Side-chain changes in a nanobody against autophagy-related protein 8C-like

The target is autophagy-related protein 8C-like, a member of the ubiquitin-like ATG8 family. Its sequence is: MAKSSFKLEHPLERRQAEAARIREKYPDRIPVIVEKAERSDIPDIDKKKYLVPADLTVGQFVYVVRKRIKLSAEKAIFIFVKNILPPTAAMMSAIYEEHKDEDGFLYMTYSGENTFGSF

The site spans helices, strands and loops, and mixes hydrophobic side chains with charged ones, mostly lysine and arginine. The binder is a 125-residue nanobody that starts as: QVQLVESGGGLVQAGGSLRLSCAASGSTFDINAYGWYRQAPGKQRELVAAIIFETITEYADSVKGRFTISRGNAKNTVYLQMNSLSVEDTAVYYCAASHDAVYSWWDPEEEVDYWGQGTQVTVSS

Predicted complex (target, then binder):
């Protein structure tokens, strides 16, 4: 069960209200929830909630997450949306429009392993 | 460490223009975002403009179409061109730099790693 801990801790109505408020205040940014995949030995991230520039690529966002978790240069990181590894050249705005949750957030999971095997 | 030094502030008539500069020095190779913030008396400091990964720009609604953020050719200078100034633009303007290109929505200033000391812009009617 790949349920988000953010979704488990917060009722849908409150998540929807928060996403709507954030989208109104920051219309040029993408509200993203970033969480670590279970059983990954990759470092934890302290903050889950990000406002990401719409024109940022997936690859640039992977770089940002790598820096925030202070990942060693030799370790791999993979960032998934709905268990799919998105193309690194894709715009975050495009990923958001295709994969945003019903609550208005984009959910992404990072892992040190490509455990899903799908692209 | 990174040091940021602002210049170009001053007194200007409404409708006029100013160009602010921010010289960055030190270990700047992994700075991914530069920005300008401003704080008017009695108000919270607010983001005015940001330039992210050298090419992605963002602006506060109140300055869109009037202000332009840019980088110098040497990449160690950040500019804010301010046109069509009004009294509401009076504030201390701060240069900011961050290792990250993103921020949390509850406290955008939390993601700023380095601040300049600020430069005063005063717009008279």
């Amino acid at each position: 069960m790949a349920k988000s801990s953010f979704k488990l801790e917060h009722p849908l109505e409150r998540r929807q209200a928060e996403a709507a408020r954030i989208r109104e205040k920051y219309p040029d940014r993408i509200p993203v929830i970033v969480e670590k995949a279970e059983r990954s030995d990759i470092p934890d991230i302290d903050k889950k909630k990000y406002l990401v520039p719409a024109d940022l690529t997936v690859g640039q966002f992977v770089y940002v997450v790598r820096k925030r978790i202070k990942l060693s240069a030799e370790k791999a990181i993979f960032i998934f949306v709905k268990n799919i590894l998105p193309p690194t050249a894709a715009m975050m705005s495009a990923i958001y429009e295709e994969h945003k949750d019903e609550d208005g957030f984009l959910y992404m999971t990072y892992s040190g392993e490509n455990t899903f095997g799908s692209f | 460490q990174v040091q940021l030094v602002e210049s170009g502030g001053g007194l200007v008539q409404a409708g006029g223009s100013l160009r602010l500069s921010c010289a960055a020095s030190g270990s700047t190779f992994d700075i991914n975002a530069y920005g300008w913030y401003r704080q008017a008396p009695g108000k919270q400091r607010e983001l005015v403009a940001a330039i992210i990964f050298e090419t992605i720009t963002e602006y506060a609604d109140s300055v869109k179409g009037r202000f332009t953020i840019s980088r110098g050719n040497a990449k160690n200078t950040v500019y804010l061109q301010m046109n069509s100034l009004s009294v509401e633009d009076t504030a201390v303007y701060y240069c900011a730099a961050s290792h990250d290109a993103v921020y949390s929505w509850w406290d955008p200033e939390e993601e700023v790693d380095y601040w300049g000391q600020g430069t005063q812009v005063t717009v008279s009617s």

Numbering is sequential along each chain and follows no antibody scheme. All structures and binding effects here come from computation, not experiment. Each variant is made from, and compared with, the best design so far, called the reference. Changes carry forward only when a variant becomes the reference.

1. Suppose the binder has asparagine 32 changed to aspartate and tryptophan 106 to glycine. Is it predicted to bind more poorly? No, far better, and it becomes the reference. In CDR1, Asn32 only grazes target Tyr63 and Lys67, whereas Asp32 forms a salt bridge with that lysine. In CDR3, Gly106 gives up tryptophan's packing against target Lys49. Binder Asp30 and Asp107 gain salt bridges, while Glu110 loses one. Charge pairing and a more flexible loop may both help, but their shares cannot be separated.

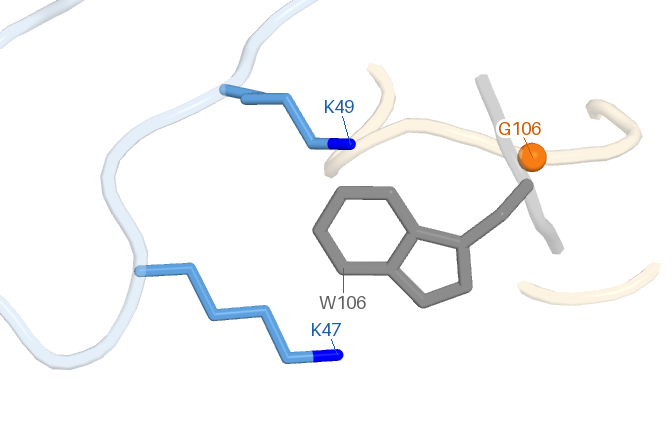
Tryptophan 106 to glycine, with the old side chain in gray, the new residue in orange, and target Lys47 and Lys49 in blue. Only one of the repeated predictions is pictured each time, with dashes for its possible hydrogen bonds; only those that persist from model to model count as bonds in the text.

2. What do aspartate 32 to tryptophan and valine 102 to tyrosine do to the modelled strength of the complex? They weaken it greatly, and the binder can no longer be placed reliably. In the reference, Asp32 pairs with target Lys67, and Val102 of CDR3 nestles among target Tyr50, Val52, Phe61 and Val64. Losing the charge and overfilling that hydrophobic pocket are both plausible causes.

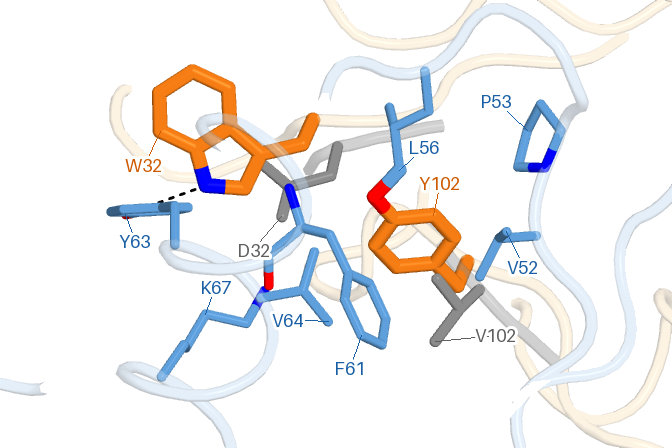
Valine 102 to tyrosine and aspartate 32 to tryptophan, with target residues including Val52, Phe61, Val64 and Lys67.

3. Is tryptophan 105 to phenylalanine a help, a hindrance, or neither for predicted binding? Neither, really, so the reference stays. Either ring at this CDR3 position lies against target Glu18, Ile22, Pro31, Lys49, Tyr50, Leu51 and the target's own Phe105. Phenylalanine lacks the ring nitrogen that hydrogen-bonds to Glu18, which suggests that filling this pocket matters more than making that bond.

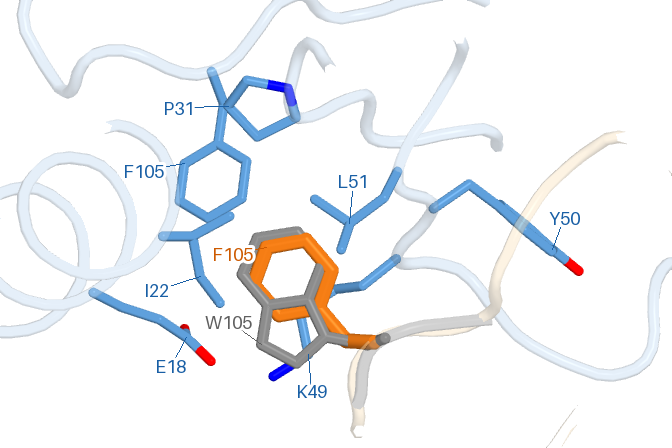
Tryptophan 105 to phenylalanine, with target residues including Glu18, Ile22, Pro31 and Leu51.

4. How does predicted affinity respond to isoleucine 52 to leucine, glutamate 58 to aspartate and proline 108 to glycine? It falls sharply. In CDR2, Leu52 keeps little of isoleucine's contact with target Pro53, though the shorter Asp58 still pairs with target Arg29. In CDR3, Gly108 loses proline's packing against target Tyr26. Binder Val102 and Tyr103 also lose contacts, so the fit may loosen broadly, with no single change clearly responsible.

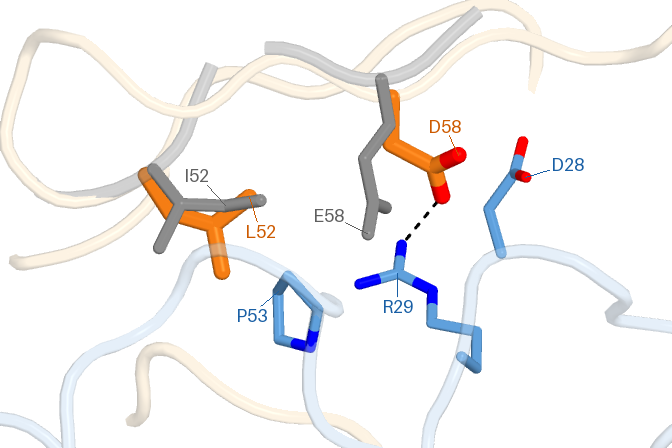
Glutamate 58 to aspartate and isoleucine 52 to leucine, with target Asp28, Arg29 and Pro53.

5. Is computed binding diminished in the variant with aspartate 32 to tryptophan and glutamate 58 to phenylalanine? Yes, severely, and no dependable binding arrangement emerges. Two acids that pair with target Lys67 and Arg29 give way to bulky, uncharged rings, which probably suit these basic patches less well. Neither change is tested alone.

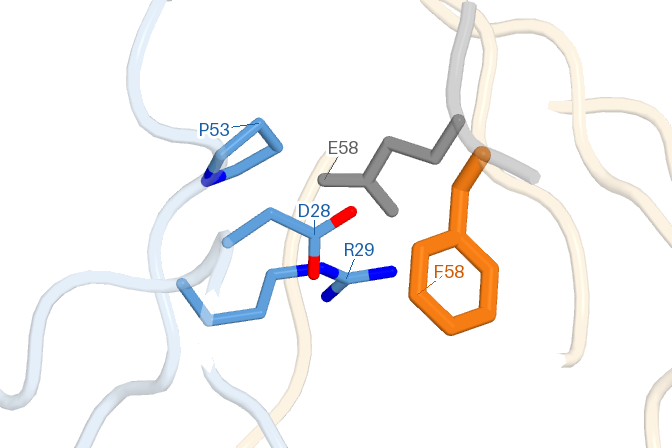
Glutamate 58 to phenylalanine, with target Asp28, Arg29 and Pro53.

6. Should we expect phenylalanine 53 to leucine, histidine 99 to asparagine and tryptophan 105 to phenylalanine to leave binding intact, or alter it? Predicted binding stays about intact, and the reference stands. In CDR2, Leu53 still meets target Gln60 and Tyr63 but no longer Leu56 or Val64. In CDR3, Asn99 keeps the backbone hydrogen bond to target Lys67, and binder Phe105 again fills its pocket. Smaller side chains seem tolerable in this combination.

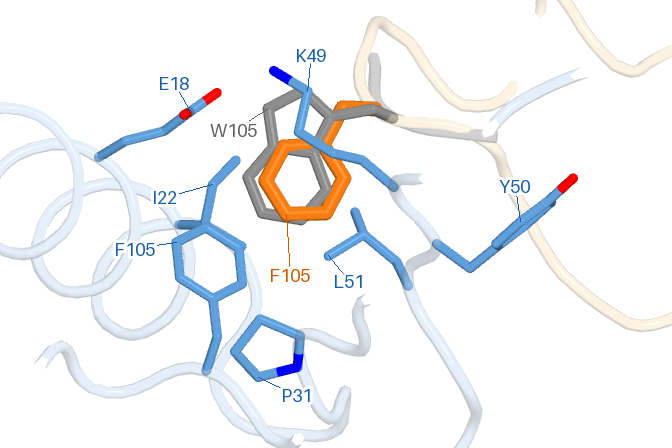
Tryptophan 105 to phenylalanine, with target residues including Glu18, Lys49, Tyr50 and Phe105.

7. Suppose aspartate 100 is changed to threonine. Is the result expected to be a poorer binder? No, a better one, which becomes the reference. This CDR3 residue trades a salt bridge with target Arg68 for a hydrogen bond. Binder Ser104 gains contact with target Lys47, while binder Asp107 loses its hydrogen bond to target Tyr26. These contacts do not readily explain the gain, but a negative charge appears unnecessary here.

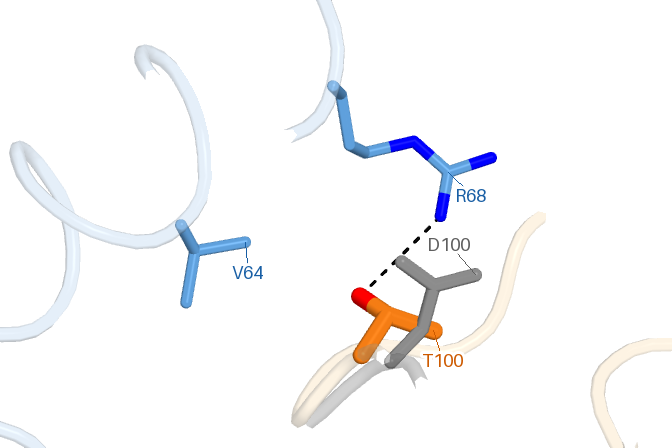
Aspartate 100 to threonine, with target Val64 and Arg68.

8. What do histidine 99 to asparagine, serine 104 to threonine and tryptophan 105 to phenylalanine do to the predicted strength of the complex? They strengthen it, and all three enter the reference. Ser104 touches target Lys47, whereas Thr104, with its extra methyl group, also reaches target Tyr50. Asn99 keeps its backbone bond, and binder Phe105 keeps the packing but loses hydrogen bonds to target Glu18 and Lys49. The changes at 99 and 105 appear earlier in neutral variants, which hints at a role for Thr104, though no variant isolates it.

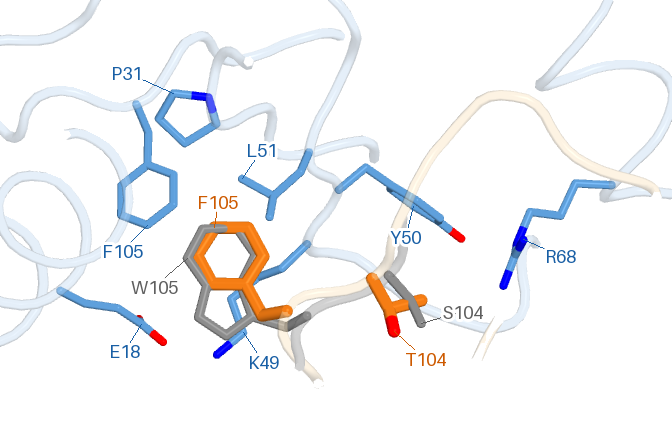
Tryptophan 105 to phenylalanine and serine 104 to threonine, with target residues including Glu18, Lys49, Tyr50 and Leu51.

9. What is the verdict on glutamate 58 to arginine: a help, a hindrance, or neither for modelled binding? A major hindrance. Arg58 finds salt bridges with target Asp28 and Asp55 but puts a positive charge beside target Arg29, glutamate's former partner. Binder Lys64, in the framework, loses its own bridge to Asp28, and binder Ala101 loses its backbone hydrogen bond to Arg29. Repulsion and disturbed neighbors probably outweigh the new pairings.

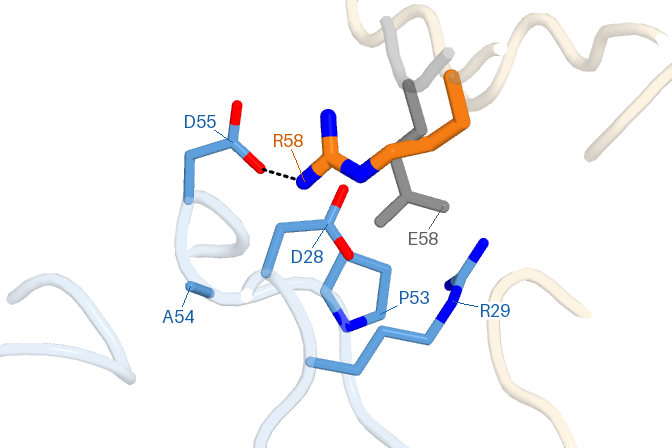
Glutamate 58 to arginine, with target residues including Asp28, Arg29 and Asp55.

10. What happens to predicted affinity with tyrosine 59 to lysine, threonine 100 to tyrosine and tyrosine 103 to glutamate? It drops steeply. In CDR3, Glu103 keeps the backbone pairing with target Leu51 and forms a salt bridge with target Arg29, but loses the ring's packing against both. Tyr100 adds packing against target Lys67 and Arg68, while Lys59 in CDR2 gives up a faint contact with target Asp28. The missing ring at 103 is one plausible cause among the three changes.

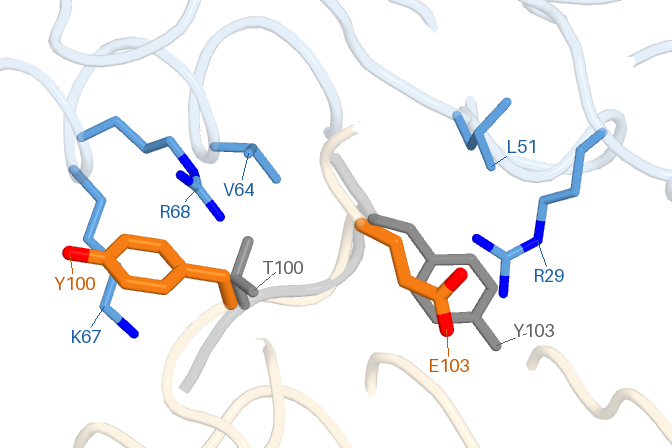
Tyrosine 103 to glutamate and threonine 100 to tyrosine, with target Arg29, Leu51, Val64, Lys67 and Arg68.

11. Is expected binding diminished by isoleucine 56 to valine, alanine 101 to threonine and glycine 106 to histidine? Yes, greatly. The shorter Val56 in CDR2 still touches target Asp55 but loses Leu56. Thr101 retains the backbone bond to target Arg29, and His106 finds no lasting contact. Lost hydrophobic packing or added bulk in CDR3 may be responsible, though the contacts leave the size of the drop unexplained.

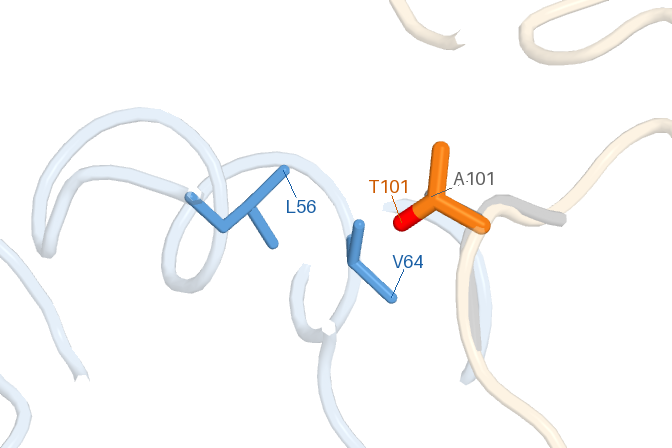
Alanine 101 to threonine, with target Leu56 and Val64.

12. Should we expect aspartate 32 to serine to leave binding intact, or alter it? The prediction is that it alters it, much for the worse. In the reference, Asp32 rests against target Tyr63, hydrogen-bonds to it, and pairs with target Lys67. The shorter, neutral serine holds neither partner, and binder Ala101 and Pro108 lose contacts too. This lone change suggests that aspartate's charge and reach matter here.

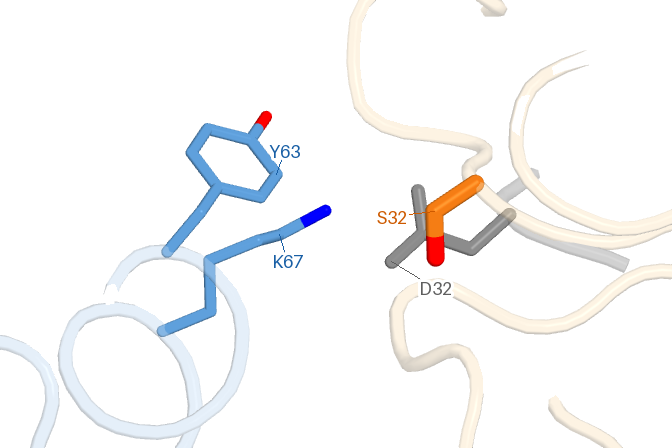
Aspartate 32 to serine, with target Tyr63 and Lys67.

13. Suppose the binder has threonine 104 changed to aspartate and phenylalanine 105 to arginine. Is it a poorer binder in the model? Yes, a far poorer one, with no trustworthy placement on the target. In the reference, Thr104 lies against target Lys47 and Tyr50, and binder Phe105 fills the pocket around target Ile22, Pro31 and Leu51. Burying charges in these largely nonpolar contacts is likely to be costly.

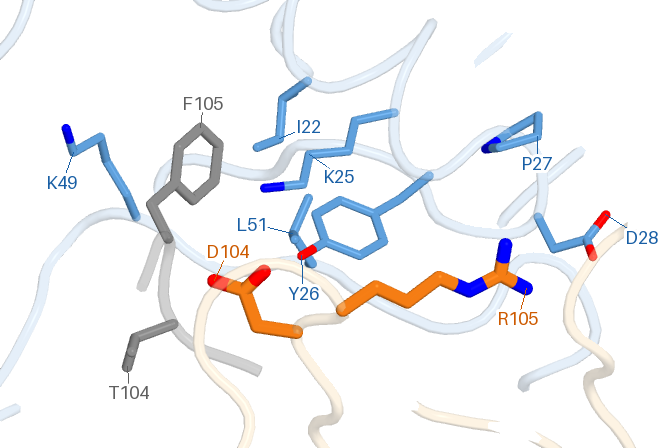
Phenylalanine 105 to arginine and threonine 104 to aspartate, overlaid on the reference's pose, with target residues including Ile22, Tyr26, Lys49 and Leu51.

14. What do asparagine 99 to methionine and tyrosine 103 to valine do to the computed strength of the complex? They weaken it greatly. Both positions keep their backbone hydrogen bonds, and Val103 still touches target Leu51. Target Arg29, however, loses tyrosine's packing and hydrogen bond, as well as its bond with binder Ala101. This again suggests that the tyrosine matters, although Met99 may share the blame.

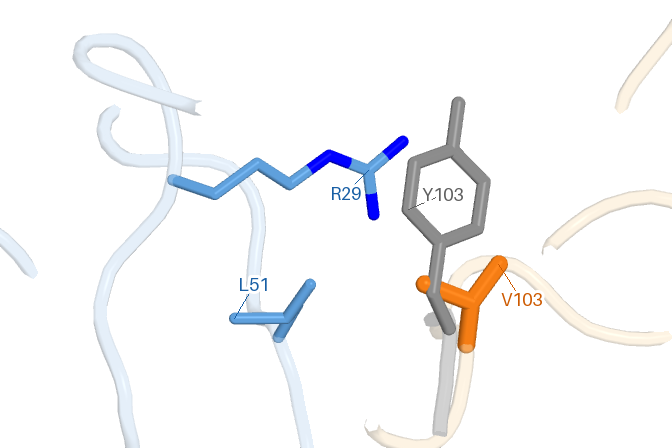
Tyrosine 103 to valine, with target Arg29 and Leu51.

15. Are isoleucine 52 to leucine and tyrosine 59 to tryptophan together a help, a hindrance, or neither for predicted binding? A large hindrance. Leu52 still meets target Pro53, and Trp59 loses only a glancing contact with target Asp28, so the direct contacts explain little. The effect may be indirect, since binder Ala101 loses its bond to target Arg29 and binder Tyr103 its packing against target Leu51.

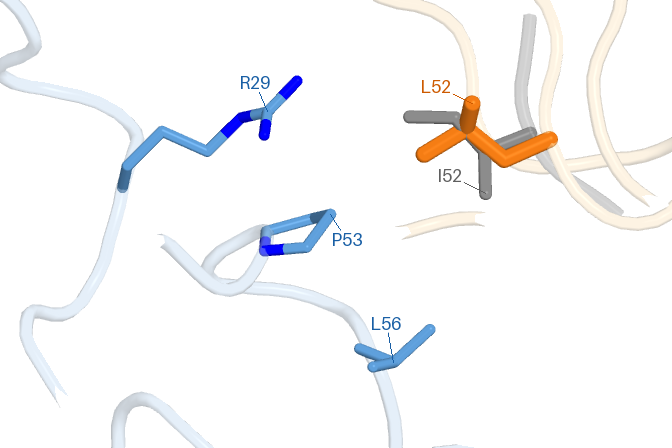
Isoleucine 52 to leucine, with target Arg29, Pro53 and Leu56.

16. How does predicted affinity shift with proline 108 to methionine? It falls. Both residues lie against target Tyr26, and binder Glu110 even gains a salt bridge with target Lys47, so the contacts do not account for the decline. Proline's rigid ring may help shape CDR3 in a way that flexible methionine cannot.

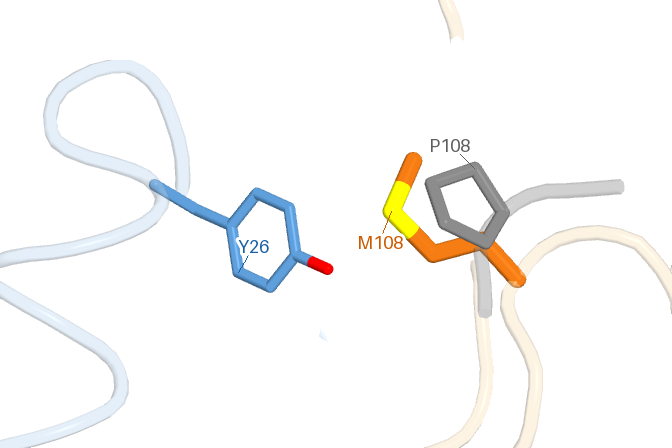
Proline 108 to methionine, with target Tyr26.

The best design overall is variant 8, which carries Asp32, Asn99, Thr100, Thr104, Phe105 and Gly106. Its interface is modelled with confidence, and it is predicted to bind far better than the starting design. Its sequence is: QVQLVESGGGLVQAGGSLRLSCAASGSTFDIDAYGWYRQAPGKQRELVAAIIFETITEYADSVKGRFTISRGNAKNTVYLQMNSLSVEDTAVYYCAASNTAVYTFGDPEEEVDYWGQGTQVTVSS

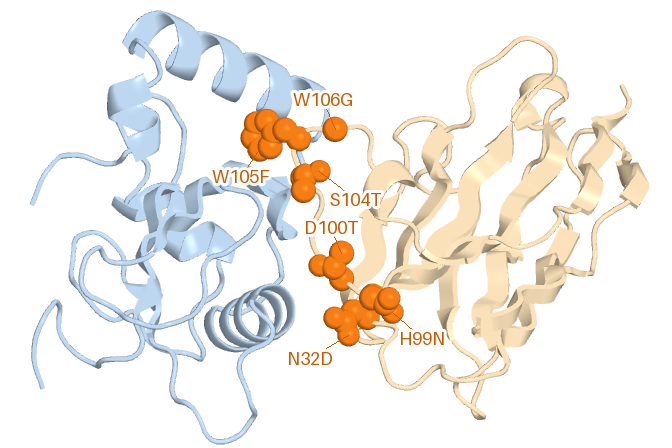
The whole final complex, with the target in pale blue, the binder in pale orange, and side chains that differ from the start as orange spheres.

The predictions favor a binder whose CDR3 pairs its backbone with target Leu51 and fills two hydrophobic pockets, one with compact Val102 and the other with an aromatic ring at 105, either phenylalanine or tryptophan. Between them, binder Tyr103 covers target Arg29 and Leu51, and Thr104 meets target Tyr50. Around this core they favor acids at binder positions 32 and 58, facing target Lys67 and Arg29, while neutral threonine does better than aspartate at 100. Binder Ile52, Ile56 and Pro108 supply further packing and seem worth keeping.

The clearest things to avoid, each predicted from a single change, are removing the acid at binder position 32, reversing the charge at 58 and replacing proline with methionine at 108. Combined changes also caution against bulk at 101, 102 or 106, charge at 104 and 105, and loss of the ring at 103. An extra salt bridge is no guarantee of better predicted binding, especially when it costs existing packing or brings like charges together.